Fitting a nanobody to a Pseudomonas DUF3077 protein

How does a binder cover exposed hydrophobic side chains while accommodating the polar and charged groups among them? A helical surface of the DUF3077 domain-containing protein from Pseudomonas poses this problem for a 112-residue nanobody. Every structure and every verdict on binding here comes from computation, with nothing measured.

Target sequence: MYSQPRHYPPGASKRFALEQNQRLFDKAFALQHAAYEMLERSDLDAETFSHYQALKTKAHNQAREAIEHLQLVDRDIA

Starting nanobody: EVQLVESGGGLVQAGGSLRLSCVASGITISGKILAWYRQPPGNERDWVATIARFWEFYADSVKGRFTVSRDNAKNTLYLQMNSLEPEDTATYYCWDLARDIWGQGTLVTVSS

In silico complex, binder last:
């Protein structure tokens, strides 16, 4: 029935790799949430806005790394 | 039980457009990491797009032509495919990262 993606039994290495991938995304989510908290400050100034921009960029880069890691997980799982 | 069910595939002329749907049951898709993959006939599965809480990412081969989105009220993931090419011919699958669950696939055939 499902012949197009490889349908493998779950293995310990695949499960571990996907759990690690989820942890990478969780780090990106935490960084993005921290960036939003900087914007909610009532005393927002140039320095605080600069920290917001840095956190936002870091969050996006972390998410991109998670996507790249996911591509490796998919290629390594047979 | 969690299930993903794709639909919307079919035969389309090159240059055309098609929207695929992936209806989820047993989970709420809001905020989840979901992806589209495709498997061309006789080839290995290829990543197409991923949607996460704050971001969408695309394979270079579809960037600018395909858009992934979700409708939380309908618990449905979409793939809007524009400017289709014969090389886009494949069975398209949606995938849930957390549970490693795939849909059954929907066939897209792009003819010249």
């Amino acid at each position: 029935m499902y012949s197009q993606p490889r349908h493998y039994p779950p293995g310990a290495s695949k499960r571990f790799a996907l759990e690690q991938n989820q942890r990478l995304f969780d780090k990106a989510f935490a960084l993005q949430h921290a960036a939003y908290e900087m914007l909610e400050r009532s005393d927002l100034d140039a320095e605080t806005f600069s920290h917001y921009q840095a956190l936002k960029t870091k969050a996006h880069n972390q998410a991109r790394e998670a996507i790249e890691h996911l591509q490796l997980v998919d290629r390594d799982i047979a | 039980e969690v299930q993903l069910v794709e639909s919307g595939g079919g035969l389309v002329q090159a240059g055309g457009s098609l929207r695929l749907s992936c209806v989820a049951s047993g989970i709420t898709i809001s905020g989840k990491i979901l992806a589209w993959y495709r498997q061309p006939p006789g080839n290995e599965r290829d990543w197409v797009a991923t949607i996460a809480r704050f971001w969408e990412f695309y394979a270079d081969s579809v960037k600018g032509r395909f858009t992934v989105s979700r409708d939380n009220a309908k618990n449905t993931l979409y793939l809007q495919m524009n400017s289709l090419e014969p090389e886009d011919t494949a069975t398209y699958y949606c995938w849930d990262l957390a549970r490693d669950i795939w849909g059954q696939g929907t066939l897209v055939t792009v003819s010249s």

Numbering is sequential along each chain and follows no antibody scheme. All mutations are in the binder, and each step is compared with the reference, the best design so far.

1. In the CDR2 loop, T50 touches target I67 and R53 touches target F29. Is the binder improved by T to R at position 50 with R to Y at position 53? It appears not; predicted binding worsens greatly. No reliable pose emerges, though arginine may be too long and charged to sit beside the target's isoleucine.

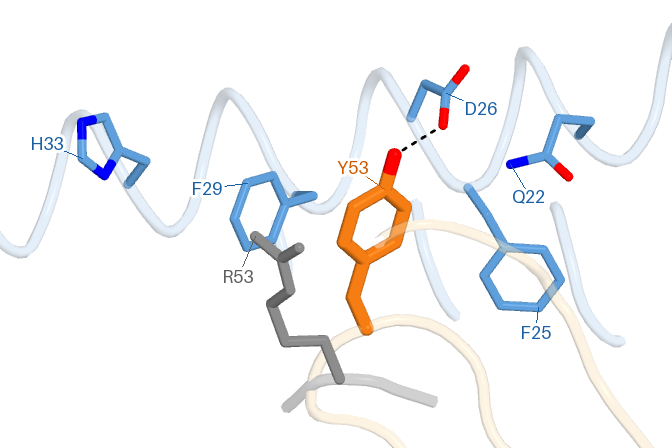
R to Y at position 53 near target F25 and F29, with the old side chain gray, the new one orange and target residues blue. The close-ups each come from a single predicted structure, whose polar contacts are dashed; some don't hold up in repeat predictions, and the text doesn't count them.

2. R53 meets target F29, while D100 in CDR3 touches target L18 and forms a salt bridge with target K14. After R to Y at position 53 and D to Y at position 100, does binding go down? Yes, it is predicted to fall. The new contacts are uncertain, but tyrosine cannot supply the salt bridge's negative charge, which may contribute.

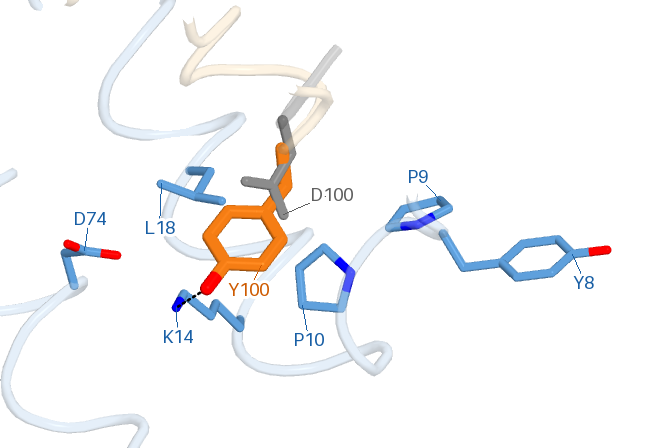
D to Y at position 100, near target K14 and L18.

3. F57 in CDR2 lies against target H60, A63, R64 and I67, and R53 against target F29. Is R to K at position 53 with F to M at position 57 harmful or helpful? Very harmful, the prediction suggests, and the binder cannot be placed with confidence. Lysine keeps the charge, so the lost ring is the likelier cause.

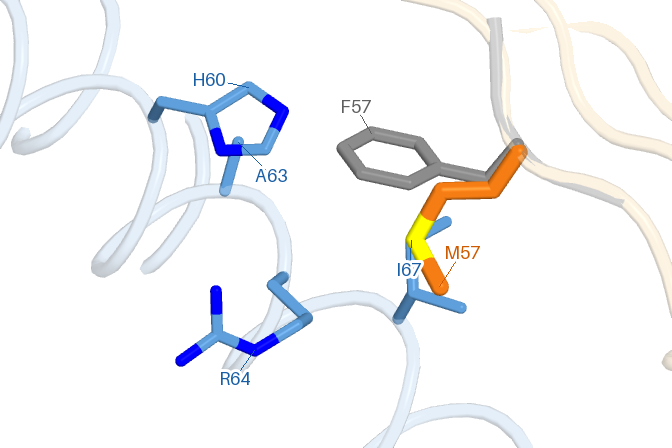
F to M at position 57, laid onto the reference pose beside target H60, A63, R64 and I67.

4. W55 in CDR2 nestles among target A28, F29, Q32, A59, H60 and A63, while F57 covers the stretch from target H60 to I67. Does W to Y at position 55 with F to L at position 57 weaken or strengthen the grip? It sharply weakens the modelled grip. No dependable structure results, but smaller side chains plausibly leave this surface underfilled.

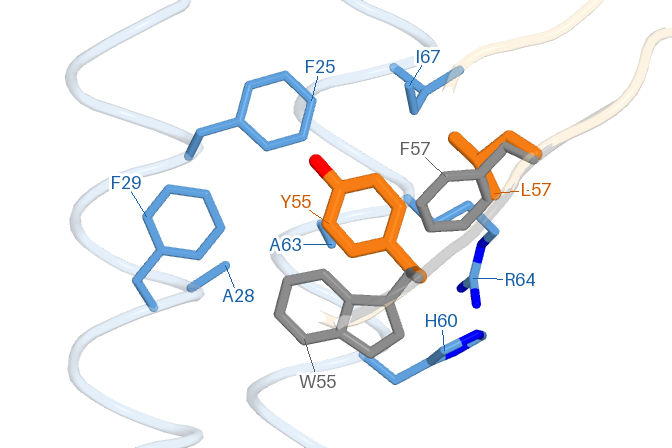
W to Y at position 55 and F to L at position 57, laid onto the reference pose near target F29, H60, A63 and I67.

5. F54 in CDR2 contacts target F29, Q32 and Y36, beside W55 between target F29 and H60. Is the binder improved by F to T at position 54 with W to Y at position 55? It appears not; computed binding is far worse. The pose is unresolved, and lost packing at either position could be responsible.

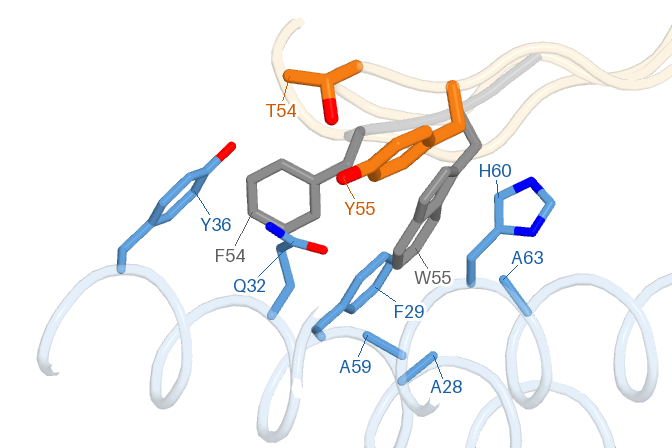
F to T at position 54 and W to Y at position 55, laid onto the reference pose near target F29, Q32, Y36 and H60.

6. F57 rests on the target helix around A63, and D100 pairs with target K14. After F to I at position 57 and D to A at position 100, does binding go down? Yes, steeply, in the prediction. The new contacts are unknown, but losing either the flat ring or the charge could be costly.

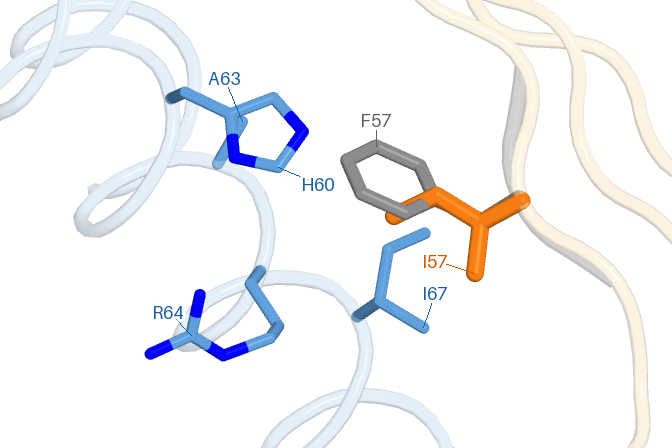
F to I at position 57, laid onto the reference pose beside target H60, A63, R64 and I67.

7. W55 spans the surface between target F29 and H60, whereas A98 in CDR3 has no lasting target contact. Is W to T at position 55 with A to N at position 98 harmful or helpful? Very harmful to predicted binding, with no trustworthy pose. Suspicion falls mainly on threonine, which covers much less area than tryptophan.

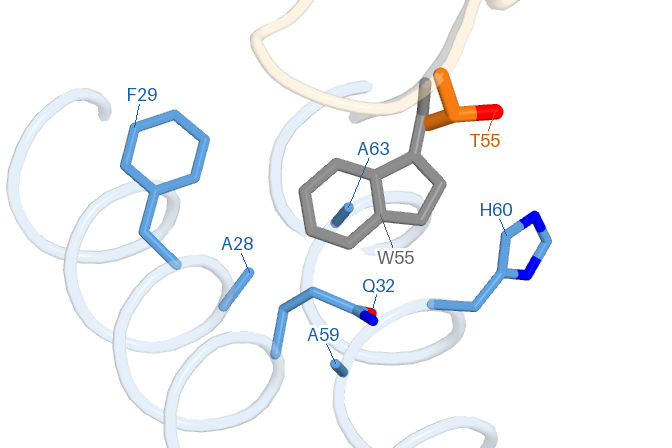
W to T at position 55, laid onto the reference pose among target A28, F29, A59 and H60.

8. I33 in CDR1 touches target F25 and F29, and F57 touches target H60, A63, R64 and I67. Does I to V at position 33 with F to W at position 57 weaken or strengthen the grip? It strengthens the predicted grip, and this design becomes the reference. V33 keeps the same partners. W57 leaves target H60 and R64, retains A63 and I67, and reaches F25, while binder L97 shifts from target L70 to L18. The larger ring probably helps by bridging to target F25, although valine may share the credit.

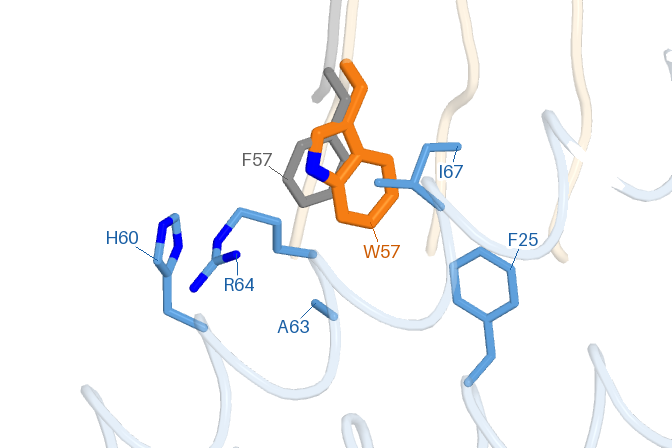
F to W at position 57, with target F25, H60, A63, R64 and I67.

9. F54 lies by target F29, Q32 and Y36, and D100 pairs with target K14. Is the binder improved by F to I at position 54 with D to K at position 100? It appears not; expected binding worsens greatly. The placement is uncertain, but a lysine facing target K14 could turn attraction into repulsion.

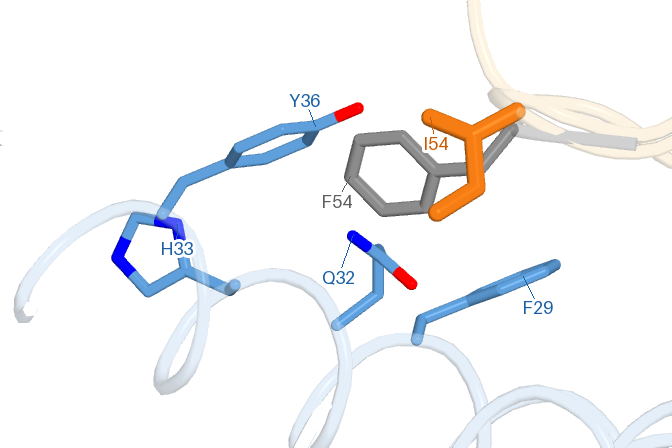
F to I at position 54, laid onto the reference pose near target F29, Q32, H33 and Y36.

10. V33 touches target F25 and F29, T50 target I67, and R53 target F29. After V to Y at position 33, T to I at position 50 and R to E at position 53, does binding go down? Yes, the computed drop is large. Crowding by tyrosine is conceivable, but simultaneous mutations and an unsettled pose leave the cause open.

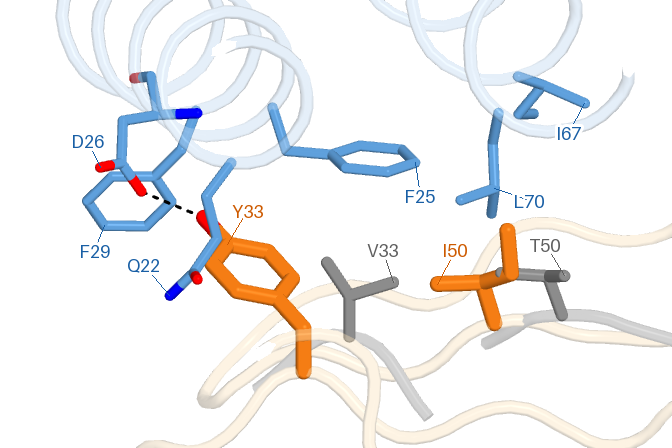
V to Y at position 33 and T to I at position 50, near target F25, F29, I67 and L70.

11. T50 sits against target I67, and D100 against target K14 and L18. Is T to D at position 50 with D to N at position 100 harmful or helpful? Very harmful, according to the prediction, which yields no clear arrangement. The pair probably puts a charge beside a hydrophobic side chain while removing one that has a partner.

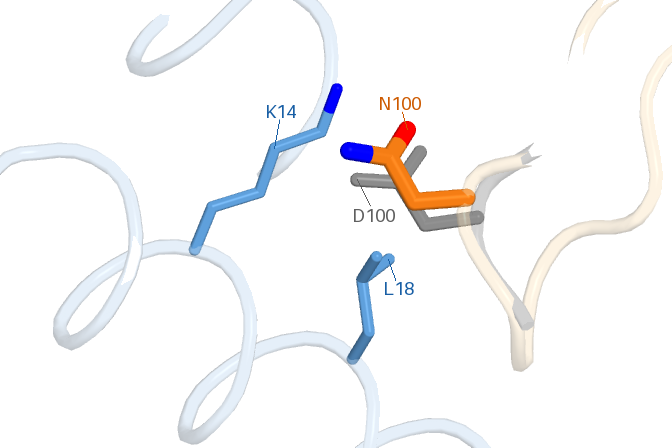
D to N at position 100, laid onto the reference pose beside target K14 and L18.

12. R53 leans on target F29, and L97 in CDR3 on target L18, Q22 and F25. Does R to G at position 53 with L to Q at position 97 weaken or strengthen the grip? It strengthens the modelled grip, and both mutations enter the reference. G53 only grazes target F29. Q97 touches target Q22 and hydrogen bonds to target N21 and the backbone of target L18. Binder W47 loses target I67, and binder F54 loses target F29. The gain may come from the new bonds or from shedding a long, flexible arginine.

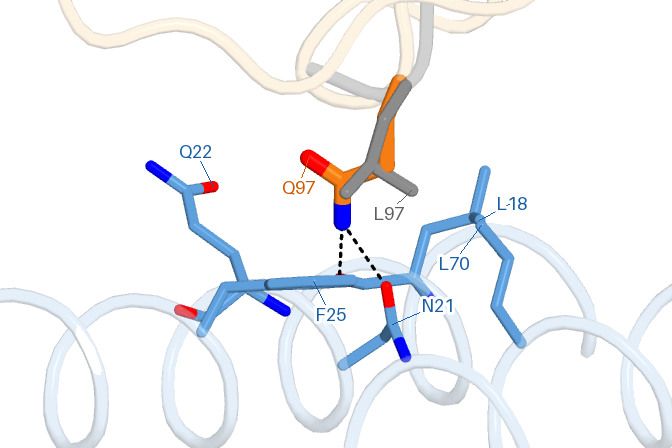
L to Q at position 97, with target L18, N21, Q22 and F25.

13. G31 in CDR1 brushes target F29, F54 touches target Q32 and Y36, and D100 pairs with target K14. Is the binder improved by G to Q at position 31, F to L at position 54 and D to T at position 100? It appears not; predicted binding worsens. L54 keeps the same partners, but neither Q31 nor T100 holds a steady contact. Binder V33 picks up target F29 again, while Q97 loses its bond to the target backbone. The missing salt bridge is a likely cause.

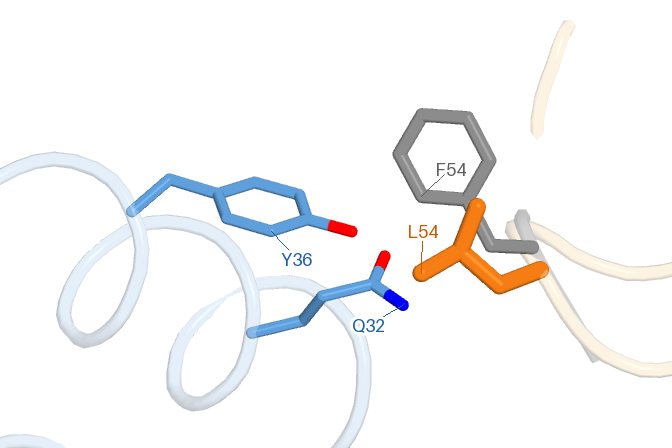
F to L at position 54, beside target Q32 and Y36.

14. K32 in CDR1 has no stable target contact, F54 meets target Q32 and Y36, and Q97 bonds to target L18 and N21. After K to H at position 32, F to D at position 54 and Q to L at position 97, does binding go down? No, it is predicted to rise, and all three mutations pass into the reference. H32 has no steady partner either, D54 hydrogen bonds to target Y36, and L97 again covers target L18, Q22 and F25. Binder V33 regains target F29. The new bond and restored packing may both help, and glutamine's hydrogen bonds seem dispensable.

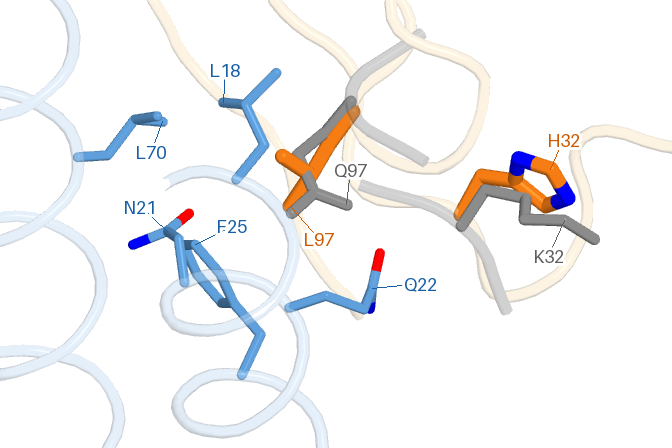
Q to L at position 97 and K to H at position 32, with target L18, N21, Q22 and F25.

15. V33 touches target F25 and F29, D54 bonds to target Y36, and W55 now adds a hydrogen bond with target H60 to its broad packing. Is combining V to I at position 33, D to F at position 54 and W to F at position 55 harmful or helpful? Very harmful to computed binding, leaving no credible pose. The first two mutations restore starting residues, which points toward F55, smaller than tryptophan and lacking its ring NH.

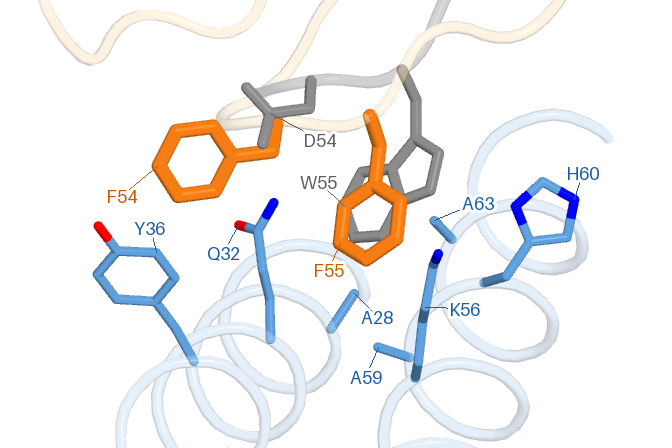
W to F at position 55 and D to F at position 54, near target Q32, Y36, A59 and H60.

16. D54 bonds to target Y36, and L97 covers target L18, Q22 and F25. Does D to P at position 54 with L to G at position 97 weaken or strengthen the grip? It weakens the predicted grip. P54 rests on target Q32, and G97 scarcely reaches target L18. Target Q22 gains a contact with binder A98 and hydrogen bonds to the backbone of binder G31 and V33. However, V33 loses target F29, W47 loses target Q71, and W55 loses its bond to target H60. The binder seems to shift without making up for these losses.

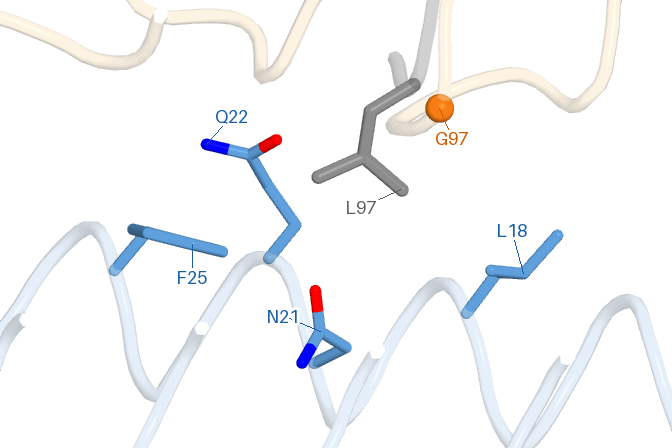
L to G at position 97, with target L18, N21, Q22 and F25.

The best design comes from step 14 and is predicted to bind far better than the start, with a confidently modelled interface. It differs from the start by H32, V33, G53, D54 and W57.

Final nanobody: EVQLVESGGGLVQAGGSLRLSCVASGITISGHVLAWYRQPPGNERDWVATIAGDWEWYADSVKGRFTVSRDNAKNTLYLQMNSLEPEDTATYYCWDLARDIWGQGTLVTVSS

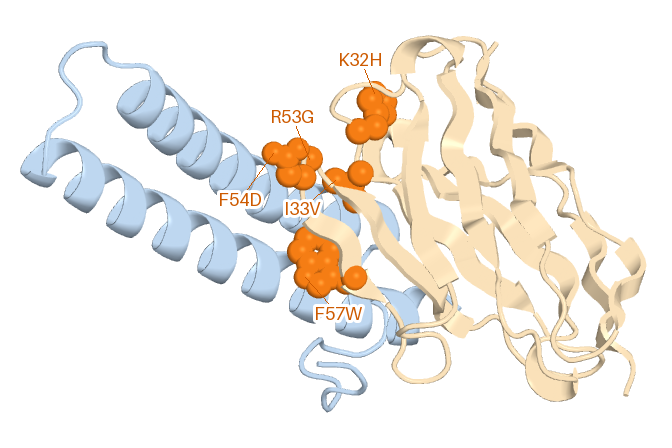
The whole final complex, with the target pale blue, the binder pale orange and side chains that differ from the start as orange spheres.

What does this target want from a binder? No mutation is tested alone, so each preference is an inference. The predictions favor tryptophans at binder positions 55 and 57, covering target F25, F29, A63 and I67, with V33 and A52 beside the target's phenylalanines. They favor hydrophobic L97 over target L18, a small neutral threonine at 50, and aspartate at 100 facing target K14. Aspartate at 54 suits target Y36, and position 53 can do without a side chain. Binder Y37, W47 and W95 also carry the modelled interface, meeting target D74, Q71 and L70 respectively, but are never varied. The predictions argue against shrinking W55, removing the ring at 57, stripping 97 to glycine, adding bulk or charge at 50, and giving up the negative charge at 100.